# Designing an antibody against a two-faced patch on a spore coat protein

The target is a spore coat protein from Enterobacterales, possibly one domain of it. The site poses a mixed chemical problem. One side is aromatic and largely helical, with W91, W92 and Y93 near F84 and F88. The other is more polar, with strand residues Y63, Q72 and H73, the acidic E67 in a loop, and exposed backbone around Y45 and Q46. A binder has to cover greasy rings while satisfying polar groups and a negative charge.

Target sequence: MTDANIQNLTQCLYNIEMQAVQTMLITALQHGFQLDDLIRLSQKYQTSAAVMECHNNDCRVNYATPEGYFTQHFGADLQQAANFAEQFDTWWYQ

The starting binder is an antibody Fv, with each chain numbered sequentially from its first residue. Its heavy chain faces the tryptophans, Q46 and E67, while its light chain covers the strands and F84.

Starting design, heavy and light chains: VH: DVQLQQSGAELVRPGASVKLSCKASGYTFTNFAFHWVKQTPVHGLEWIGAINPYNGKTAYSQKFKGKATKTADKSSSTAYMELRSLTSEDSAVYYCTIQFRARFYLSYWGQGTLVTVSS VL: DIVMTQSPKSMSMSVGERVTLSCKASENISHLLSWYQQKPEQSPKLLIYGASNRHTGVPDRFTGSGSATDFTLTLSSVQAEDLADYYCGQLFGRIATFGAGTKLELK

Co-folded model of the target and the binder:
């Protein structure tokens, strides 16, 4: 009983840590941190993140992975841009 | 430098079930997910689904929902896949493969398990 | 699901020839495209990830390129050891799909 409760709490803390690391990378992306710092954060914590920006008919997604920093243009297709950016949140962290 | 060791070949009758296994060993620098891929000469590589042993999340190709069930044992780094209600269409080589966290590719592949469904 | 369309289905080549394989995605997948090589009687092996990055040990005669929906694998000078089936694949989160493959044969 007590060991099972500790294991459940440990799993919860792990999930919180993973989400916090991704949130930190998202925040760094939004605030224009230097590209080297973004890549180093992604590598250190083995996480990825993406931020979508849309201005009229020009949607793009900026994202960081352990391999680098990338920008993908989606033009006016906001739904595809949103679907693409969402992939960085749903499998590993929630 | 990860190795994936899959369970041995299976010869089964139609209507039966089979449970395949895949054990990951060696160095891992981060969390990973197991993926299962079916290969036949006609269809090539077909993705079946995936399981993340660290959070228990699963995904299935629509084609394989109801056919395949995946489980994993985090403590032994072993993934399992059960195929049920077997038909000759299920005769194939089944691969396990792994995706490291935050990556979008399949880094290492097991040796494959041949499943033969005899009529 | 994102459909991956490969062409050609097969080709016969002589050693030393240049080869170009095509993979098209039905949706924009940015750079998140991988190429896998499968030699006869072997398991698939990762060849290229992120559209253009060679996996460890892959010779630099293999070059991946493209983004969004159109991707190319180029082999600058085919060697006998390169005769294999080549698959492109995409892997977003929990969903993966592969192309039907291209078989490269020796003439």
């Amino acid at each position: 009983m007590t060991d099972a409760n500790i294991q459940n709490l440990t799993q919860c803390l792990y999930n919180i840590e993973m989400q916090a690391v991704q949130t930190m990378l998202i925040t760094a992306l939004q605030h224009g941190f230097q590209l080297d710092d973004l890549i180093r954060l992604s590598q250190k914590y083995q996480t990825s993140a993406a931020v979508m920006e849309c201005h009229n008919n020009d949607c793009r997604v900026n994202y960081a992975t352990p391999e680098g920093y990338f920008t993908q243009h989606f033009g006016a297709d906001l739904q595809q841009a949103a679907n693409f950016a969402e992939q960085f949140d749903t499998w590993w962290y929630q | 430098d990860v190795q994936l060791q899959q369970s041995g070949a299976e010869l089964v009758r139609p209507g039966a079930s089979v449970k395949l296994s895949c054990k990951a060993s060696g160095y891992t620098f981060t969390n990973f997910a197991f993926h299962w891929v079916k290969q036949t000469p006609v269809h090539g590589l077909e993705w079946i689904g995936a399981i993340n042993p660290y959070n228990g999340k699963t995904a299935y190709s629509q084609k394989f929902k109801g056919k395949a069930t995946k489980t994993a044992d985090k403590s032994s780094s072993t993934a399992y896949m059960e195929l049920r209600s077997l038909t000759s269409e299920d005769s194939a080589v089944y691969y396990c493969t792994i995706q490291f966290r935050a990556r979008f590719y399949l880094s290492y592949w097991g040796q494959g398990t041949l499943v033969t469904v005899s009529s | 699901d994102i459909v991956m369309t490969q062409s050609p289905k097969s080709m016969s080549m002589s050693v030393g020839e240049r080869v170009t394989l095509s993979c098209k995605a039905s949706e924009n997948i940015s750079h998140l495209l991988s190429w896998y090589q499968q030699k006869p009687e072997q398991s698939p092996k990762l060849l290229i990830y992120g559209a253009s990055n060679r996996h460890t040990g892959v010779p630099d005669r293999f070059t991946g390129s493209g983004s969004a929906t159109d991707f190319t694998l180029t082999l600058s000078s085919v060697q006998a050891e390169d005769l294999a089936d080549y698959y492109c694949g995409q892997l977003f989160g929990r969903i993966a799909t592969f192309g039907a493959g291209t078989k490269l044969e020796l003439k």

Structures and outcomes alike were computed by a model, not measured, so whether any of these antibodies really binds is unknown.

## 1. Heavy N31Y with heavy R101Y

Heavy N31, in CDR-H1, hydrogen-bonded to target Y14. Heavy R101, in CDR-H3, lay against M18, Q46 and W92, and its side chain hydrogen-bonded to the backbone of Y45 and Q46. Both became tyrosine. The predicted binding call was much weakened relative to the working design, which stayed as it was. The model gave no trustworthy placement for the pair, so new contacts cannot be read. A likely factor is the loss of arginine's long, charged side chain, though the two substitutions were not separated.

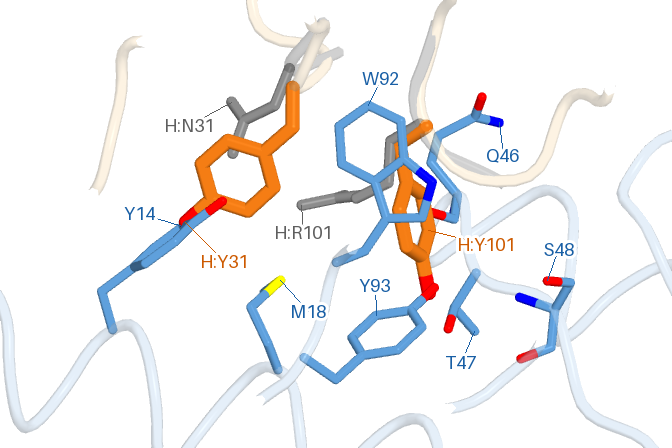
Heavy N31Y and R101Y laid onto the earlier design's pose, with old side chains in gray, new ones in orange, and target residues including Y14, M18, Q46 and W92 in blue. Throughout, dashed lines are the polar contacts of just the one model drawn; the text counts only contacts that most of the models share.

## 2. Heavy T58V with heavy R103H

Heavy T58, in CDR-H2, had no steady contact with the target. Heavy R103, in CDR-H3, did far more: it hydrogen-bonded to Q46, rested on P66 and formed a salt bridge with E67. The predicted consequence of T58V and R103H together was a large loss of binding, and neither was kept. No reliable pose came back. Histidine is shorter than arginine and mostly uncharged at neutral pH, so a poorer partnership with E67 may have contributed.

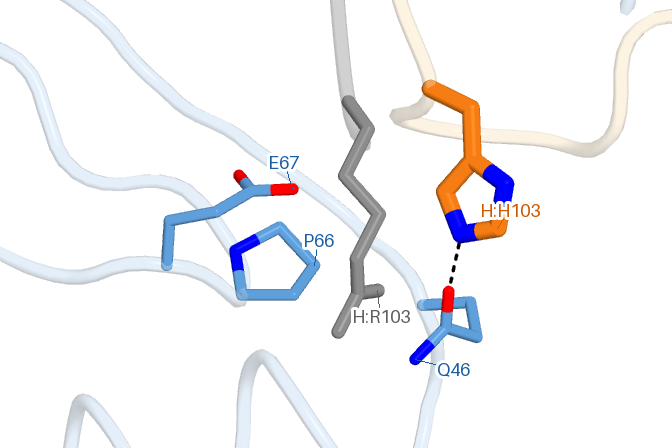
Heavy R103H, shown with target residues Q46, P66 and E67.

## 3. Heavy N31M with heavy R101F

The same two heavy-chain positions changed again, this time to methionine and phenylalanine. At stake were N31's hydrogen bond to Y14 and R101's contacts with M18, Q46, W92 and the backbone of Y45 and Q46. The N31M, R101F variant was dropped, predicted to bind the target far worse. Again the model could not settle on an interface. Neither new side chain can hydrogen-bond, so the polar links of the old pair could not be replaced in kind.

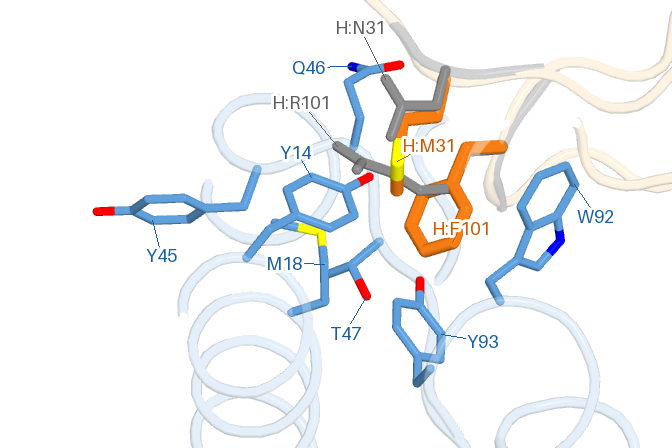
Heavy N31M and R101F laid onto the earlier design's pose, near target residues Y14, M18, Y45, Q46 and W92.

## 4. Heavy Y54E with heavy R101H

Heavy Y54, in CDR-H2, made only marginal contact with target Q11, whereas R101 held the contacts already described. Substituting glutamate and histidine was expected to weaken binding severely, and the working design was left unchanged. With no dependable pose, there are no new contacts to report. Histidine at 101 is shorter than arginine and usually neutral, which may have mattered, but the added negative charge at 54 cannot be excluded.

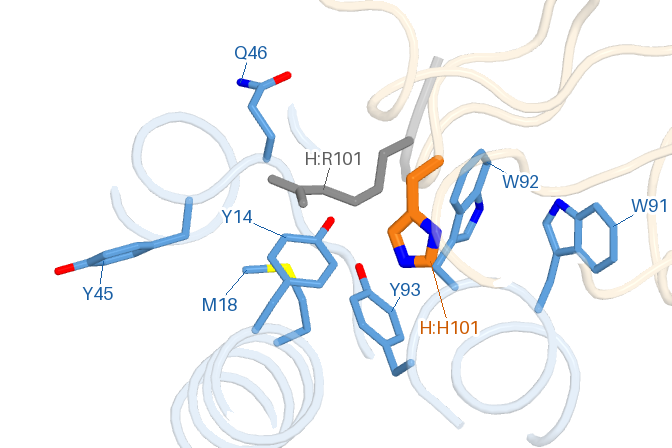
Heavy R101H laid onto the earlier design's pose, with target residues M18, Y45, Q46 and W92 among those drawn.

## 5. Heavy R103S with light S30G

Here R103, the partner of E67, became serine. Light S30, in CDR-L1, became glycine; it had hydrogen-bonded to Y63 and Q72 and also touched F84. Per the run, the pair appeared to compromise binding, a plain predicted loss, and was not carried forward. Both new residues kept only glancing contact with their old neighbors. Heavy F104 gained contact with W92 and light L32 with F88, evidently without compensating. Serine cannot form a salt bridge and glycine has no side chain to hydrogen-bond, so both changes plausibly cost something.

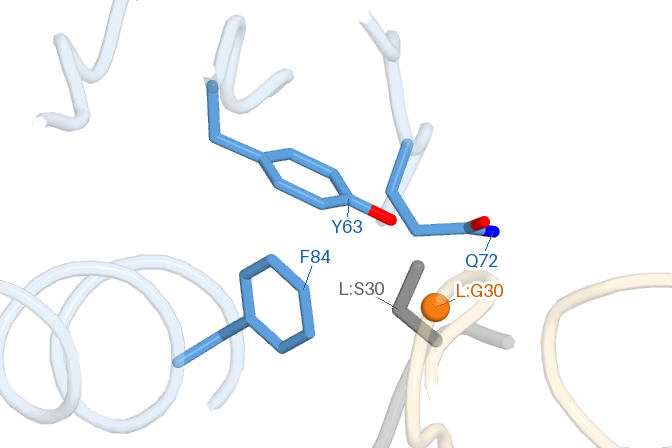
Light S30G beside target residues Y63, Q72 and F84.

## 6. Heavy A102G with light S30I

Heavy A102, in CDR-H3, sat against T47, S48 and P66. It became glycine, while light S30, with its hydrogen bonds to Y63 and Q72, became isoleucine. The binding call was again a predicted weakening, and a large one, so the working design stood. The pose was too uncertain to interpret. Isoleucine cannot make serine's hydrogen bonds, and glycine gives up alanine's small nonpolar surface; the run does not say which loss weighed more.

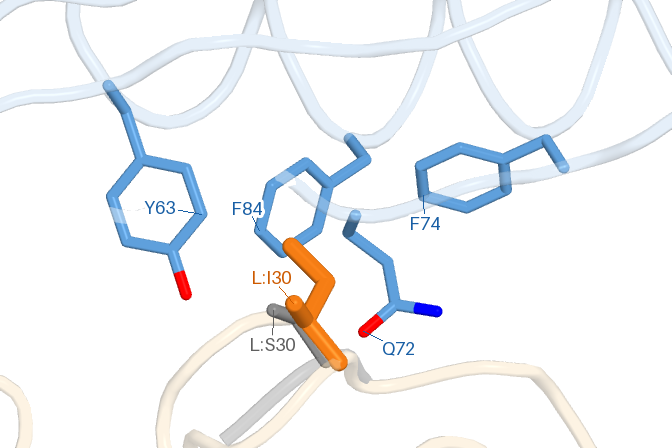
Light S30I laid onto the earlier design's pose, near target residues Y63, Q72, F74 and F84.

## 7. Heavy N31D with light N28G

Heavy N31 still hydrogen-bonded to Y14. Light N28, in CDR-L1, lay against Q72 and F74, and its side chain hydrogen-bonded to the backbone of H73. The predicted consequence of N31D plus N28G was strongly weakened binding, and both were discarded. Aspartate kept only slight contact with Y14 and W92, and glycine only grazed F84. Glycine's missing side chain explains the lost contacts at light 28; at heavy 31, a new negative charge may have fitted poorly.

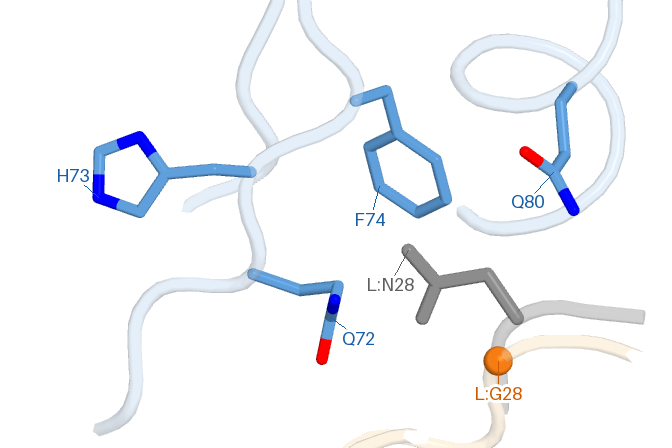
Light N28G with target residues Q72, H73, F74 and Q80.

## 8. Heavy F32M with light N28L

Heavy F32, in CDR-H1, scarcely met W92, while light N28 had the strand contacts just described. The F32M, N28L variant brought no gain and no loss in predicted binding, so the working design was retained. Methionine made no steady contact. Leucine lay against Q72, F74 and Q80, exchanging a hydrogen bond for nonpolar contact. Elsewhere, heavy N52 hydrogen-bonded to the backbone of W92, and heavy Y54 settled against Q11 and Y14. These gains may have offset the lost polar link.

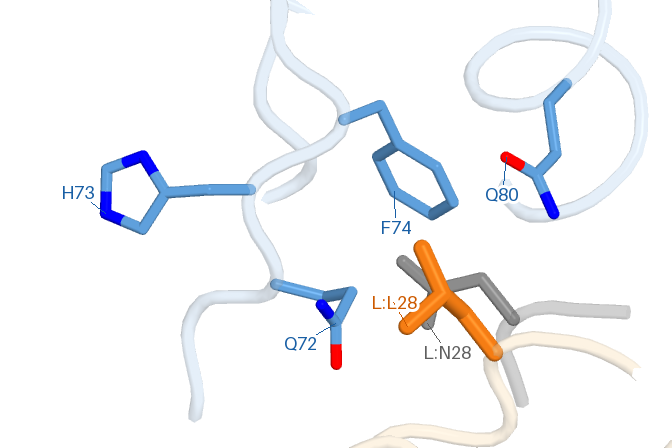
Light N28L with target residues Q72, H73, F74 and Q80.

## 9. Heavy N52Y with light L91A

Heavy N52, in CDR-H2, rested on W91. Light L91, in CDR-L3, had no steady target contact. Changing them to tyrosine and alanine was expected to improve binding, and both substitutions entered the working design. Y52 lay against W92, while A91 remained out of steady contact. Heavy Y54 gained a hydrogen bond to N15, heavy A59 touched W91 and heavy R101 reached Y93, at the cost of heavy K57's contact with Q94. An aromatic ring beside a tryptophan is a reasonable source of the gain, though L91A was not tested apart.

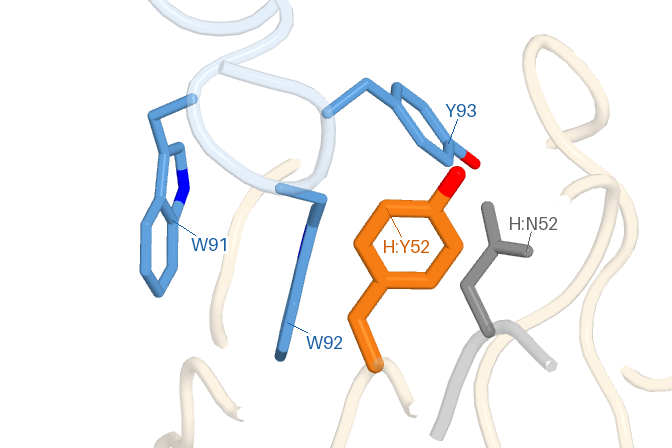
Heavy N52Y with target residues W91, W92 and Y93.

## 10. Light Y49R with light R94K

Light Y49, a framework residue, leaned on E67, and light R94, in CDR-L3, lay against W91. Per the run, arginine at 49 and lysine at 94 appeared to be neutral for binding, and neither was adopted. R49 formed a salt bridge with E67 and K94 kept the contact with W91, but the backbone hydrogen bond from light N28 to Q80 disappeared. Position 94 kept its positive charge, which fits the small effect; why the new salt bridge brought no benefit is not clear from the contacts.

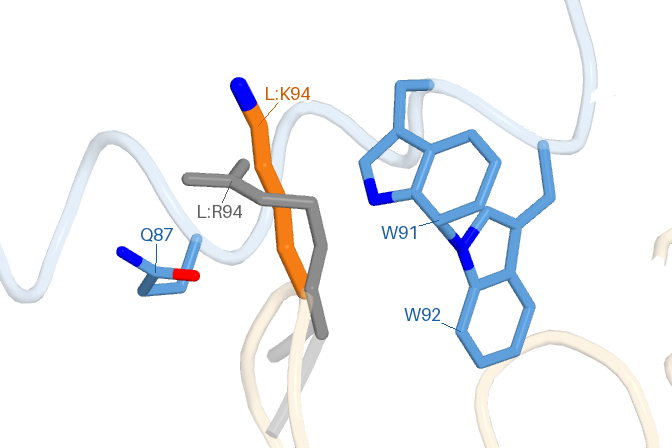
Light R94K with target residues Q87, W91 and W92.

## 11. Heavy Y54K with heavy A102G

Heavy Y54 now hydrogen-bonded to N15, and heavy A102 touched Q46, T47 and P66. With lysine and glycine in their places, the predicted binding call was weakened relative to the working design, which was kept. K54 retained the bond to N15 and lay against Q11. G102 had only faint contact with its surroundings. Loss of alanine's methyl group is therefore a plausible contributor, without being isolated.

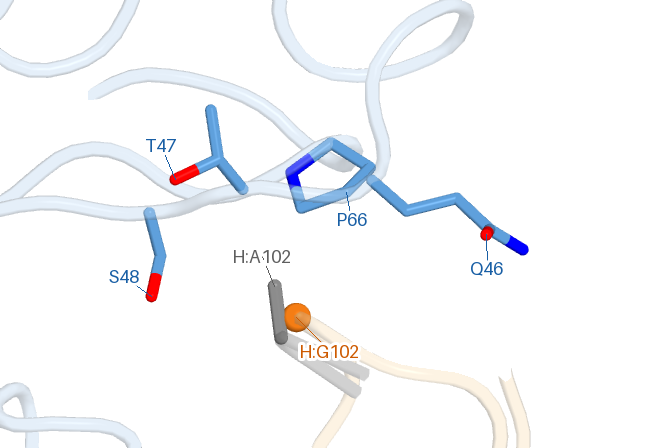
Heavy A102G with target residues Q46, T47, S48 and P66.

## 12. Heavy F29H with light F92L

Heavy F29, in CDR-H1, lay against Q11. Light F92, in CDR-L3, covered F84, Q87 and F88. The predicted consequence of F29H and F92L was strengthened binding, and both were carried forward. H29 had no steady contact; L92 kept F84 and Q87 but let go of F88. Heavy R101 gained a side-chain hydrogen bond to the backbone of Y45, while heavy A59 lost W91. Leucine is still nonpolar enough for F84, but the contacts do not fully explain the improvement.

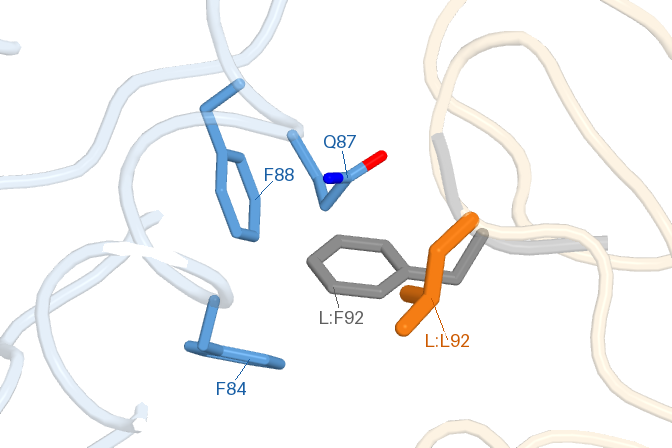
Light F92L with target residues F84, Q87 and F88.

## 13. Heavy T58F with heavy A59S

These CDR-H2 neighbors did little: T58 brushed W91, and A59 had no steady contact. The T58F, A59S variant was neither better nor worse in predicted binding, so the working design was not altered. F58 and S59 both made only passing contact with W91. Small exchanges elsewhere included new contacts from heavy T30 to Q46 and heavy Y105 to E67, against losses by heavy A102 at Q46 and light E27 at Q80. A larger ring at 58 evidently found little to cover.

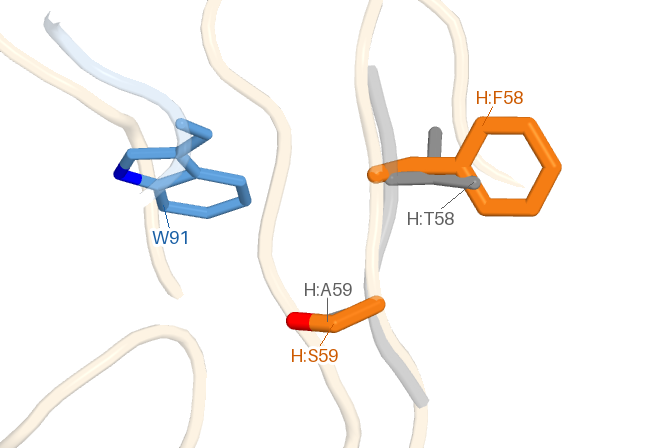
Heavy T58F and A59S, with the old binder laid onto the new pose, beside target residue W91.

## 14. Heavy R101W with light R94Y

Heavy R101 now touched M18 and Y93 and hydrogen-bonded through its side chain to the backbone of Y45 and Q46. Light R94 rested on W91. Tryptophan and tyrosine, respectively, were expected to weaken binding by a wide margin, and the working design stayed. The pose shifted: W101 met Q46 and D89, hydrogen-bonding to the latter, while Y94 had no steady contact. Heavy A33 and Y52 lost W92, and K57 lost W91. Bulky, uncharged tryptophan probably could not stand in for arginine.

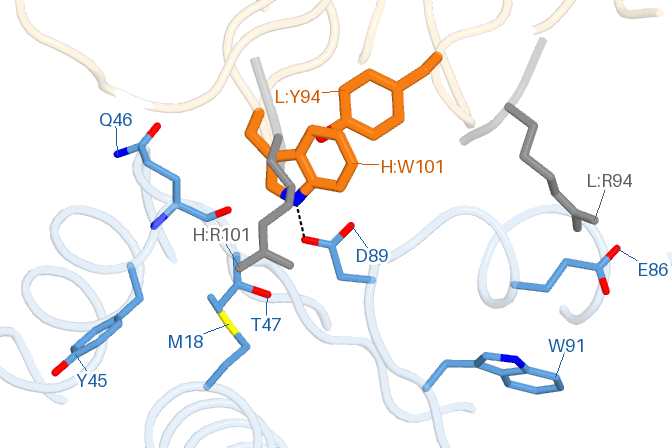
Heavy R101W and light R94Y, with target residues M18, Y45, Q46, D89 and W91 among those drawn.

## 15. Heavy R101N with heavy F104V

The same R101 contacts were at stake, along with those of heavy F104, a CDR-H3 residue lying against F88. Per the run, asparagine and valine together appeared to compromise binding badly, and neither was retained. No firm pose emerged. Asparagine is polar but much shorter than arginine and uncharged, while valine offers less nonpolar surface than phenylalanine; either could have contributed.

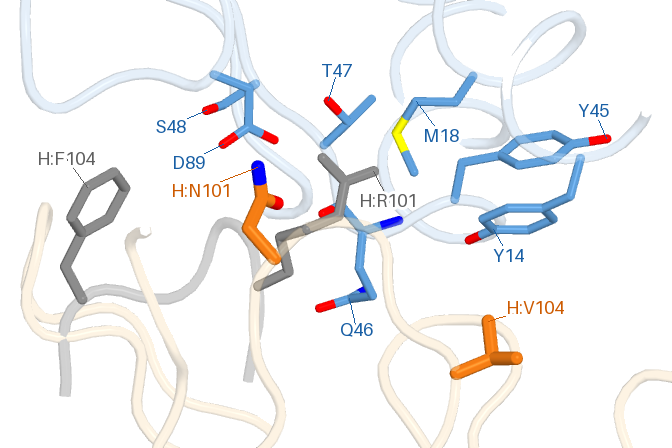
Heavy R101N and F104V, with target residues M18, Y45, Q46 and D89 among those drawn.

## 16. Heavy Y52K with heavy R101T

Heavy Y52 lay against W92, and R101 kept its contacts with M18, Y93 and the backbone of Y45 and Q46. Lysine and threonine replaced them. The predicted binding call was much weakened relative to the working design, which remained in place. The new interface could not be resolved with confidence. Threonine is too short to replace arginine's reach, and lysine lacks tyrosine's ring, so both are suspects.

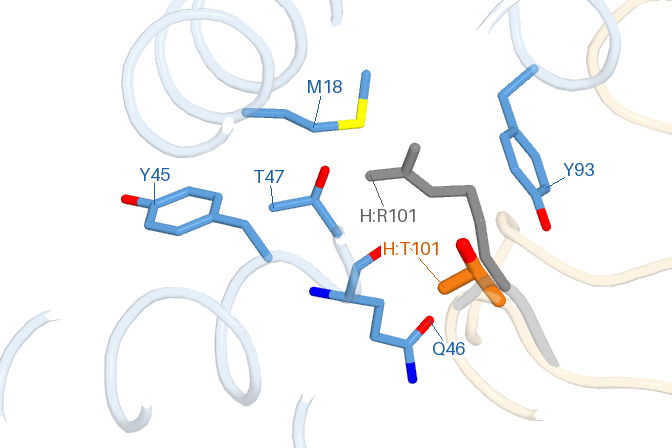
Heavy R101T laid onto the earlier design's pose, near target residues M18, Y45, Q46, T47 and Y93.

## The final design and what this target wants

The best design overall carried heavy F29H and N52Y with light L91A and F92L, and was predicted to bind better than the start.

Final design, heavy and light chains: VH: DVQLQQSGAELVRPGASVKLSCKASGYTHTNFAFHWVKQTPVHGLEWIGAIYPYNGKTAYSQKFKGKATKTADKSSSTAYMELRSLTSEDSAVYYCTIQFRARFYLSYWGQGTLVTVSS VL: DIVMTQSPKSMSMSVGERVTLSCKASENISHLLSWYQQKPEQSPKLLIYGASNRHTGVPDRFTGSGSATDFTLTLSSVQAEDLADYYCGQALGRIATFGAGTKLELK

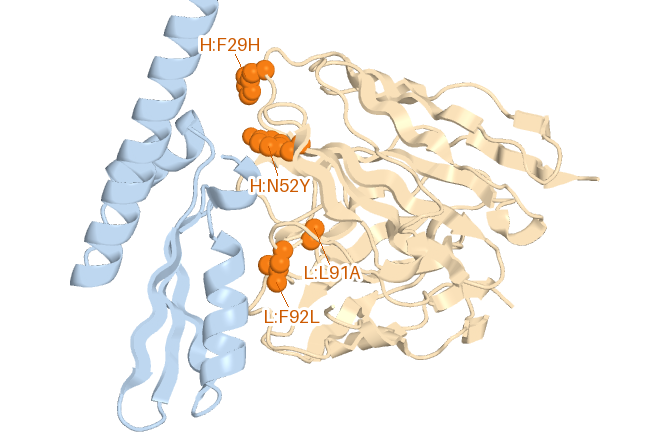
The whole final complex, with the target in pale blue, the binder in pale orange, and side chains that differ from the start as orange spheres.

The predictions favor a long, positively charged arginine at heavy 101, where its side chain meets the backbone of Y45 and Q46. Six different replacements all fell far behind, although each came with a partner substitution. Arginine at heavy 103 is also favored, opposite E67; histidine and serine both accompanied losses, again in pairs.

Against the tryptophans, an aromatic residue at heavy 52 looks useful, and light 94 tolerated lysine but not, in combination with R101W, tyrosine. Near F84, light 92 suits a nonpolar side chain, with leucine part of an improved pair. Heavy 102 seems better as alanine than glycine.

On the polar side, a small hydrogen-bonding serine at light 30 is the safer choice for Y63 and Q72. Light 28 is more forgiving: leucine was tolerated, while glycine appeared only in a poor pair. Heavy 31 is best left as asparagine, since tyrosine, methionine and aspartate all appeared in much weaker designs, though never alone. Heavy 58 offers little leverage, as phenylalanine there changed almost nothing. Above all, the predictions advise against trading the CDR-H3 arginines for short or uncharged residues.